Fitting a minibinder to a Bifidobacterium helix-turn-helix protein

The surface this binder covers is mostly helical. Along one stretch it presents a tryptophan, threonines, a cysteine and an arginine, and nearby a loop meets another helix bearing a proline and a glutamate. It belongs to our target, a helix-turn-helix domain-containing protein from Bifidobacterium. Every structure and binding effect described here is computed rather than measured.

Target sequence: MDTLTYSMTLAQMISRAIEQSGKTKQQVAQASGIPWTTFCRRLDHPEKSFLTIPEVISICDALGLNFIGVLSEVEQSVDGKQFKSEALAEGGE

Starting minibinder, 88 residues: PSEDNYRIVWFIVEDENGNTYEVDVLVDEDGNIIAMDAIPEGASSYDAIPIYELSEDLRERIKDALIYEYGVSRYAVEEAMHRMAAAA

Computed backbone of the complex, before any changes:
Amino acid sequence: MDTLTYSMTLAQMISRAIEQSGKTKQQVAQASGIPWTTFCRRLDHPEKSFLTIPEVISICDALGLNFIGVLSEVEQSVDGKQFKSEALAEGGE
Amino acid sequence: PSEDNYRIVWFIVEDENGNTYEVDVLVDEDGNIIAMDAIPEGASSYDAIPIYELSEDLRERIKDALIYEYGVSRYAVEEAMHRMAAAA
Repeated sequence: MDTLTYSMTLAQMISRAIEQSGKTKQQVAQASGIPWTTFCRRLDHPEKSFLTIPEVISICDALGLNFIGVLSEVEQSVDGKQFKSEALAEGGE
Repeated sequence: PSEDNYRIVWFIVEDENGNTYEVDVLVDEDGNIIAMDAIPEGASSYDAIPIYELSEDLRERIKDALIYEYGVSRYAVEEAMHRMAAAA
């Protein structure tokens, strides 16, 4: 099942976008209307605490990102992780 | 305290009517509580309830869990509850 991989990948993408934006998790959570505590749990424990669609939309708005574009990139990264695992074995390890 | 150097403590509490809440707490490296929220179990994060709006009984249950189950010092818990009430 790809659900956990999808959730973890989404959290990673959002975390990177926050870092690249120069904003803190607290600032993005506030702009998104998500409690800082919950926001951190979503990003730090995505295998147990899943982002909801309204949360992702709000986060994208706060970061100036396109919601569909973020989901498309997550899906490509999930496929790439499965391919990358095979490529790691091929690439000499 | 650093916003990115924390541990997350979370647990479920039940009020006197059987309603359940997910409590999320951020604790920094020094053992201080830097954020705390409650969400009715199954509800959206947008429905979070400030701790000071919870009943006294529920706040006491939350304090007890933090102290006796999760090892947060009584001083840190009491200070955080007082600070959050004053911010209301």

The binder lays three strands across this surface. Its I8, W10, E22 and D24 gather around target R41, its L26, I34 and A35 meet target W36, and its D37 reaches target T37. From the binder's loops, Y6 contacts target K25, C40 and D44, while S45 and Y46 lie by target E55. Each step mutates the best design so far and is judged against it.

Problem: In terms of predicted binding, is the E3M variant an improvement or a regression over the starting design?

Solution: Neither; it performs on par. Binder E3 sits in a loop with no lasting hold on the target, and methionine only grazes target Q26. Binder D37 also loses its packing against target P35, at no evident cost. The starting design stays.

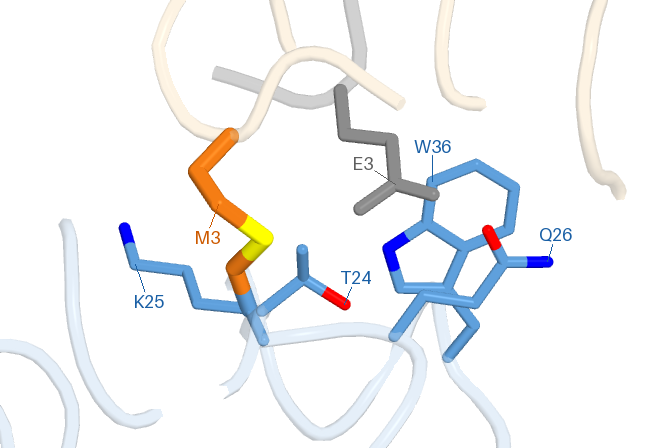
E3M near target T24, K25, Q26 and W36, with the old side chain in gray, the new one in orange and target residues in blue. Each close-up shows one of several predicted models, with close polar atoms joined by dashes; some don't hold up in repeat predictions, and the text doesn't count them.

Problem: Evaluate D37G: is it predicted to be a better binder, a worse binder, or equivalent?

Solution: A far worse binder, by prediction. On the third strand, binder D37 rests against target P35 and hydrogen-bonds to target T37. With glycine, the binder cannot be placed reliably. Losing the side chain probably removes an anchor, and glycine may also loosen the strand.

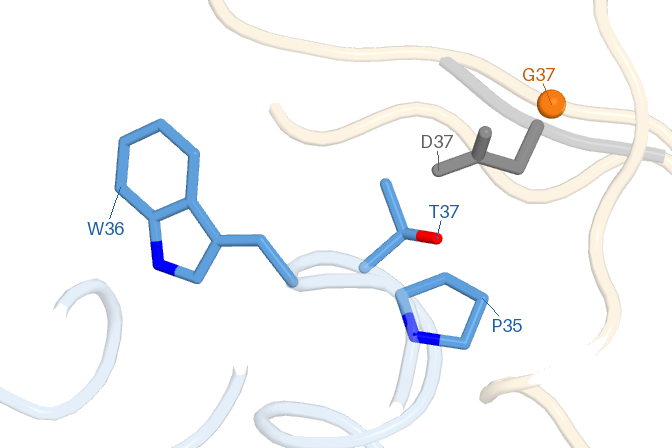
D37G overlaid on the earlier design's pose, with target P35, W36 and T37.

Problem: Is predicted binding to the target enhanced by M36I?

Solution: No, it is essentially unaltered. Methionine and isoleucine at this third-strand position both just brush target T37, so the swap seems to have little to act on. M36 stays.

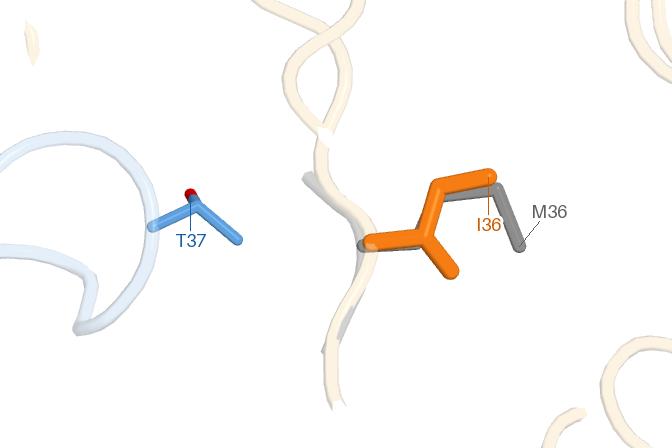
M36I beside target T37.

Problem: If you tried I8R/M36T in the binder, what outcome would you anticipate?

Solution: A steep decline in predicted binding. Binder I8, on the first strand, lies against target C40, R41 and D44, whereas binder M36 is marginal. The variant has no dependable bound structure. Arginine next to target R41 could bring repulsion and crowding, but its effect cannot be separated from that of M36T.

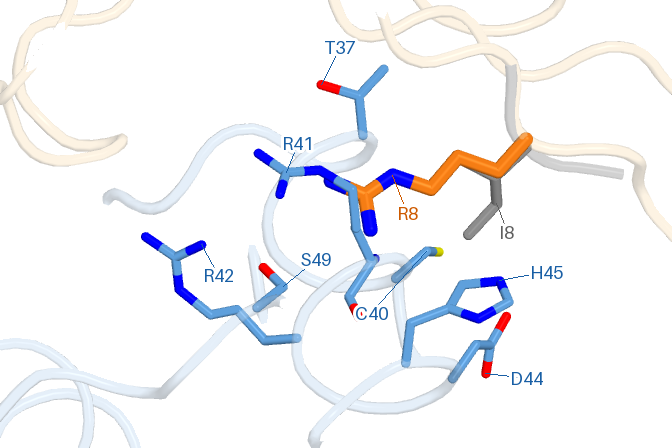
I8R overlaid on the earlier design's pose, near target C40, R41 and D44.

Problem: Is I34E an improvement or a regression over the best design so far?

Solution: A predicted regression. Binder I34, on the third strand, leans on target W36, and with glutamate the binding arrangement becomes uncertain. A charged group is likely a poor partner for this largely nonpolar ring.

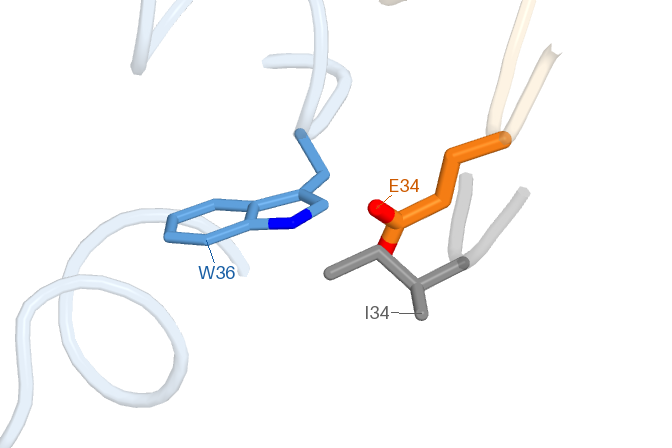
I34E beside target W36.

Problem: Evaluate D4S/L26V: better binder, worse binder, or equivalent?

Solution: A much worse binder is predicted. In the binder, loop residue D4 only skims target K25, but second-strand L26 nestles among target W36, T37 and C40. No trustworthy complex emerges for the variant. The shortened leucine is the likelier cause, though this step does not isolate it.

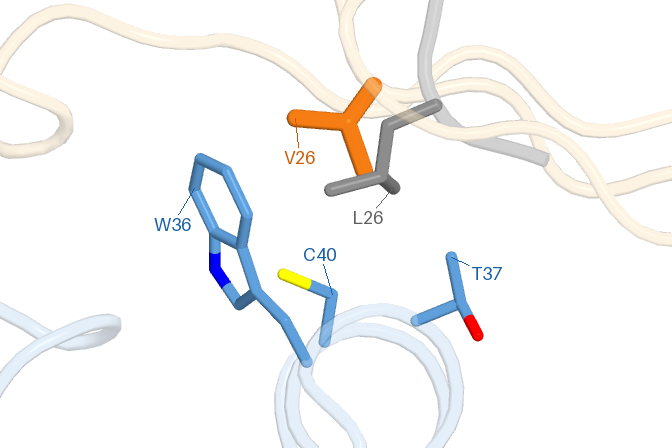
L26V with target W36, T37 and C40.

Problem: Does A35G enhance binding to the target?

Solution: No, modelled binding is about the same. Third-strand A35 of the binder touches target W36, while glycine gives that up and barely reaches target T37. Elsewhere, binder E22 gains packing against target R41. The methyl group appears dispensable, but with no overall gain, alanine stays.

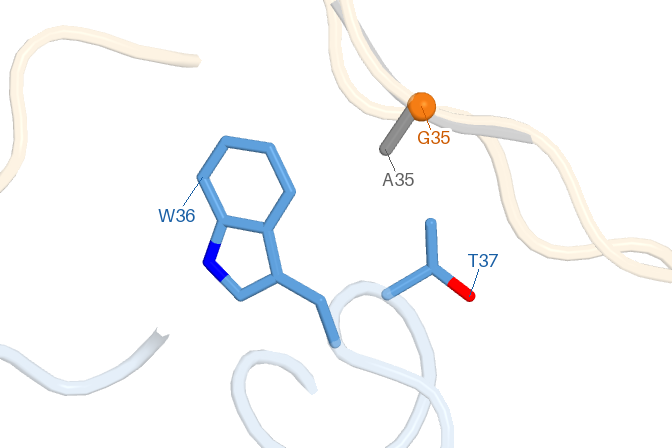
A35G with target W36 and T37.

Problem: What would you anticipate from A35S?

Solution: A decline in computed binding. Where alanine met target W36, serine leaves the binder's placement in doubt. Since glycine is tolerated, the likely trouble is the added hydroxyl, which may be too polar or too bulky beside the ring.

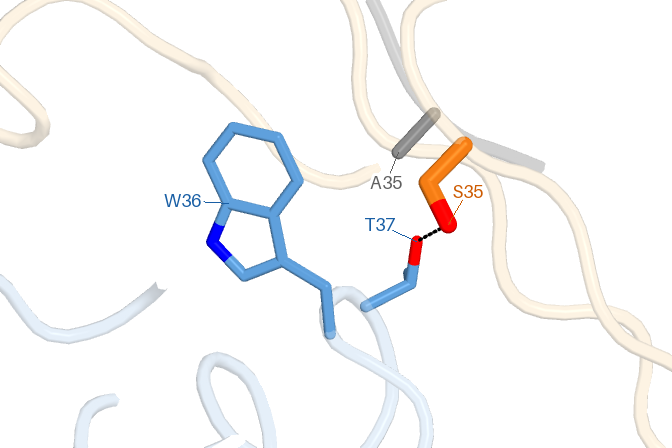
A35S with target W36 and T37.

Problem: In terms of binding, is D24T an improvement or a regression?

Solution: A predicted improvement. Binder D24, on the second strand, touches target T37 and forms a salt bridge with target R41. Threonine keeps the former contact, and both packs against and hydrogen-bonds to the arginine. Its methyl and hydroxyl may suit arginine's mix of hydrocarbon stem and polar tip, especially as binder E22 already offers a negative charge. D24T is carried forward.

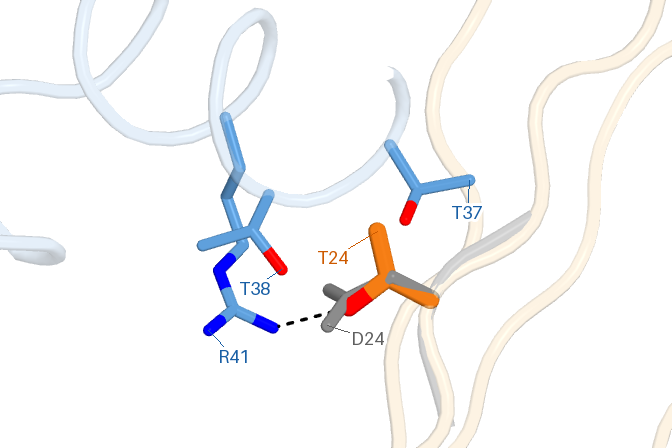
D24T with target T37, T38 and R41.

Problem: Evaluate E3K on the D24T design: better, worse, or equivalent?

Solution: A worse binder, as modelled. In this design, binder loop residue E3 rests on target T24, whereas lysine makes only glancing contact with target W36. A positive charge near target K25 could be unfavorable, but the contacts do not settle the cause.

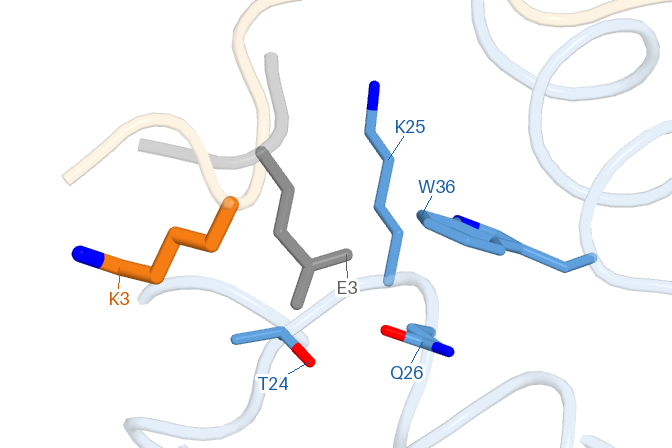
E3K near target T24, K25, Q26 and W36.

Problem: Is binding enhanced by the I39Y variant?

Solution: No, it is predicted to diminish. Binder I39, on the third strand, sits against target T38, and tyrosine replaces that packing with hydrogen bonds to target T37 and T38. New hydrogen bonds need not be a gain, because polar groups must give up water to form them. That cost, or the ring's bulk, may dominate here.

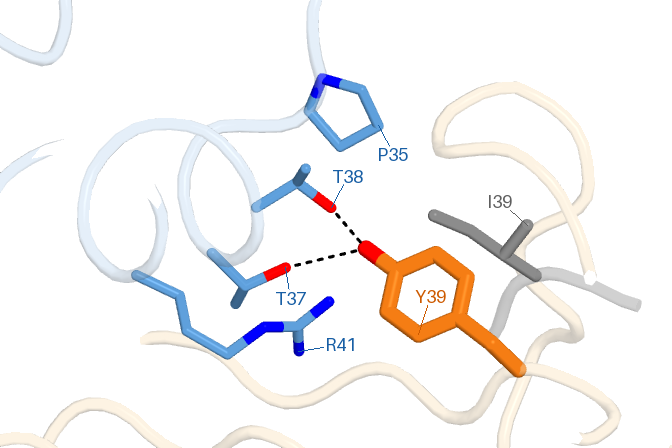
I39Y with target P35, T37, T38 and R41.

Problem: If you tried D37S, what outcome would you anticipate?

Solution: A large predicted decline. Binder D37 contacts target P35 and hydrogen-bonds to target T37, and the serine variant finds no convincing position on the target. Both glycine and serine fare badly, which suggests that the site needs aspartate's reach or charge.

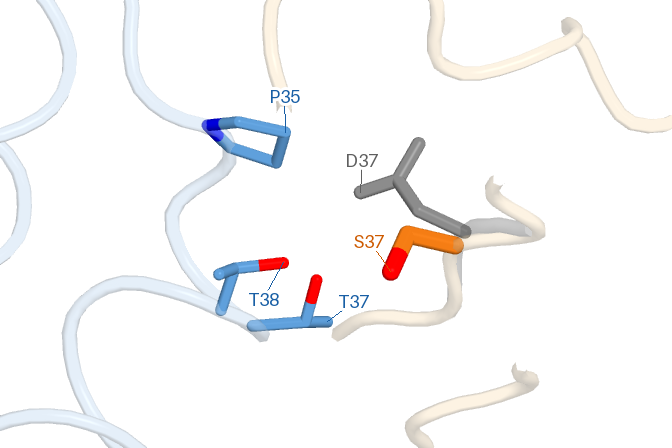
D37S overlaid on the earlier design's pose, with target P35, T37 and T38.

Problem: Is Y46F an improvement or a regression over the best design so far?

Solution: An improvement in predicted binding. The ring of binder loop residue Y46 covers target G33, I34, P54 and E55, with hydrogen bonds to target S58 and the backbone of target P54. Phenylalanine keeps the packing without those bonds, and binder I39 loses contact with target T38. The ring seems to be what matters, and burying the hydroxyl may cost more than it returns. Y46F joins D24T.

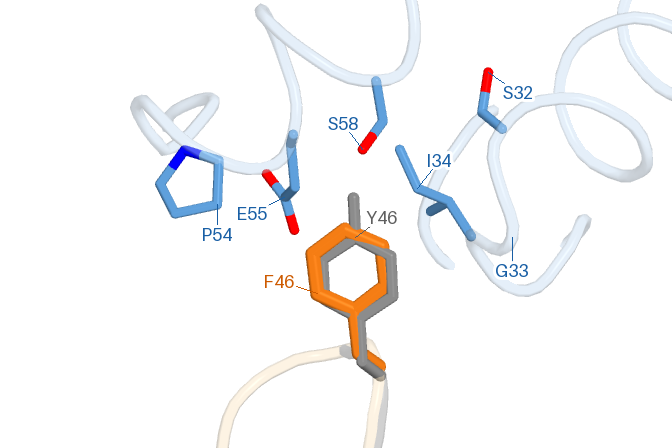
Y46F with target G33, I34, P54, E55 and S58.

Problem: Evaluate E3I/E22P: better binder, worse binder, or equivalent?

Solution: A far worse binder in the prediction. Binder E3 now has no stable target contact, while second-strand E22 lies along target R41 and forms a salt bridge with it. The variant's bound arrangement is unresolved. Proline removes the charge and tends to disrupt strands, making it the main suspect, although E3I may contribute.

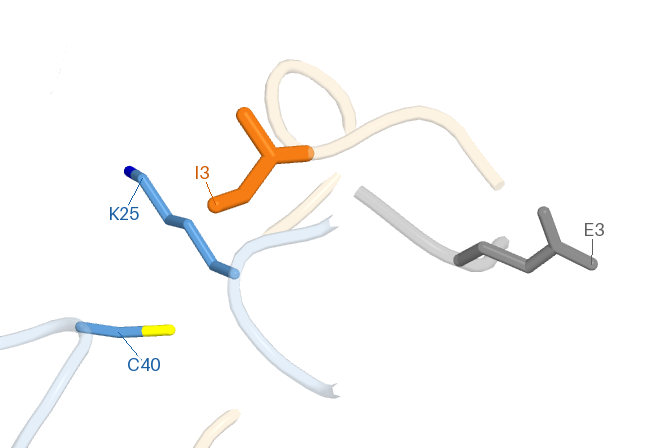
E3I overlaid on the earlier design's pose, with target K25 and C40.

Problem: Does V13T enhance binding to the target?

Solution: No, predicted binding is essentially unaltered. Neither side chain at this first-strand position engages the target. Binder W10 trades target H45 for K48, and binder D37 shifts its packing from target P35 to T37, with no net benefit. V13 stays.

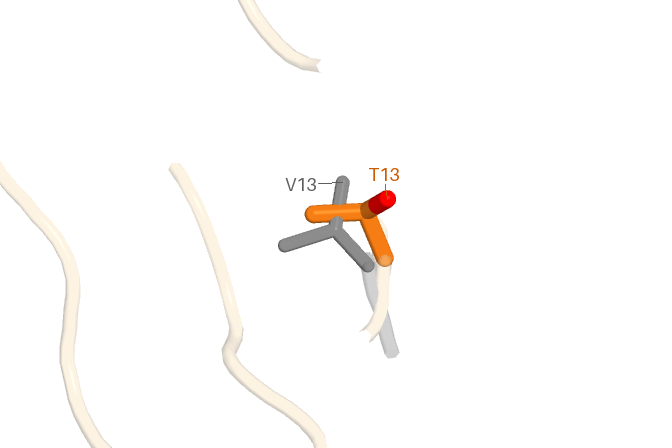
V13T, with no target residue close enough to be drawn.

Problem: What would you anticipate from L26V by itself?

Solution: A sharp decline in modelled binding. Binder L26 spans target W36, T37 and C40, but valine reaches only T37. Binder I34 and A35 also come away from target W36, and binder Y6 loses its hydrogen bond to target K25. New packing by binder Y6 and D37, on target W36 and T37 respectively, does not compensate. Leucine's length apparently seats this whole region, which supports the suspicion raised by D4S/L26V.

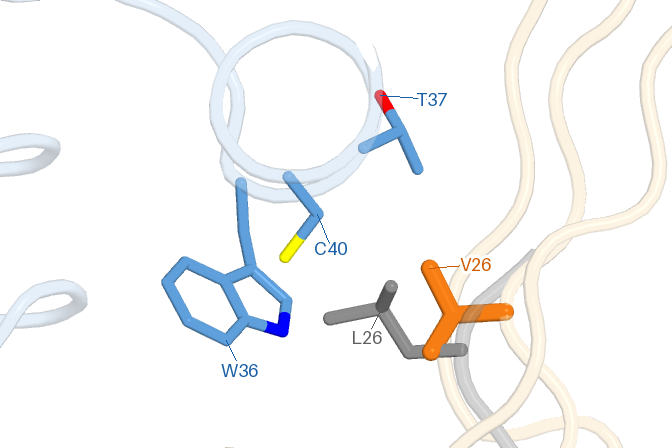
L26V with target W36, T37 and C40.

Problem: In terms of binding, is I8V/I34A an improvement or a regression?

Solution: A computed improvement. Both binder side chains shrink yet keep their partners: V8 meets target C40, R41 and D44, and A34 meets target W36. Binder Y6 loses its hydrogen bonds to target K25 and D44, and binder D37 moves its packing from target P35 to T37. Smaller nonpolar groups may let the sheet settle more comfortably, but neither mutation can be credited alone. Both are carried forward.

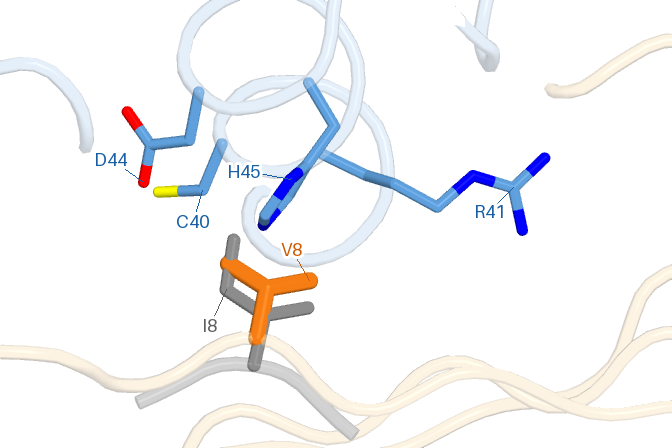
I8V with target C40, R41, D44 and H45.

Problem: Evaluate P1R/F46S: better binder, worse binder, or equivalent?

Solution: A much worse binder is expected. In the binder's loops, P1 touches target T24 and F46 covers target G33, I34, P54 and E55, and neither replacement holds any contact. Binder E22 also lets go of target R41, and binder S45 loses its hydrogen bond to target E55, though binder W10 picks up target S49. Losing the aromatic ring is the probable cause, with P1R's share unknown.

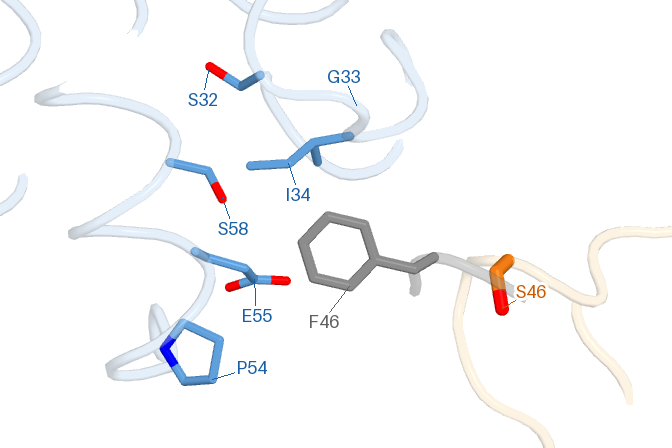
F46S with target G33, I34, P54 and E55.

Problem: Is binding enhanced by the D57E variant?

Solution: No, the prediction is essentially unchanged. This position lies in the binder's first helix, where neither acid makes steady contact with the target. D57 stays.

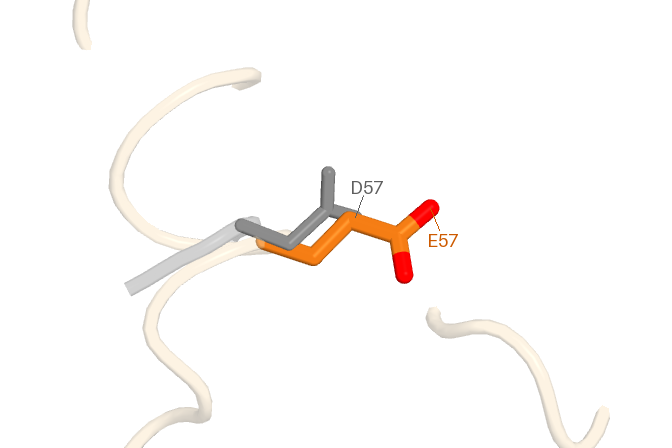
D57E, with no target residue near enough to be shown.

The best design overall carries I8V/D24T/I34A/Y46F. It is predicted to bind far better than the start, and its interface is modelled with confidence.

Final sequence: PSEDNYRVVWFIVEDENGNTYEVTVLVDEDGNIAAMDAIPEGASSFDAIPIYELSEDLRERIKDALIYEYGVSRYAVEEAMHRMAAAA

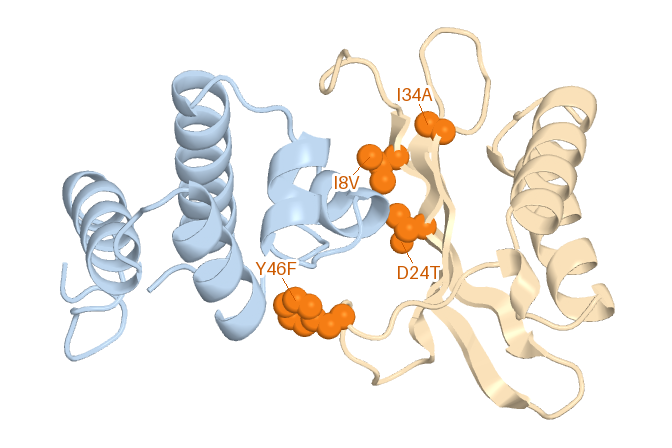
The final complex, with the target in pale blue, the binder in pale orange and the side chains that differ from the start as orange spheres.

What does this target want? The predictions favor a binder with leucine at 26, long enough to span target W36, T37 and C40, and aspartate at 37 to hydrogen-bond to target T37. They favor an aromatic ring at binder position 46, with phenylalanine ahead of tyrosine. Around target R41, the preferred arrangement pairs a salt bridge from binder E22 with packing and hydrogen bonding from binder T24. Small nonpolar residues, valine at binder position 8 and alanine at 34, do well together.

Within the binder, the predictions argue against shortening L26 or D37, placing glutamate at 34 or serine at 35 beside the target's tryptophan, and using lysine at 3 or tyrosine at 39. Arginine at 8, proline at 22 and serine at 46 also look risky, though each appears only alongside another mutation. Overall, they favor well-fitted packing around select polar anchors over simply adding hydrogen bonds.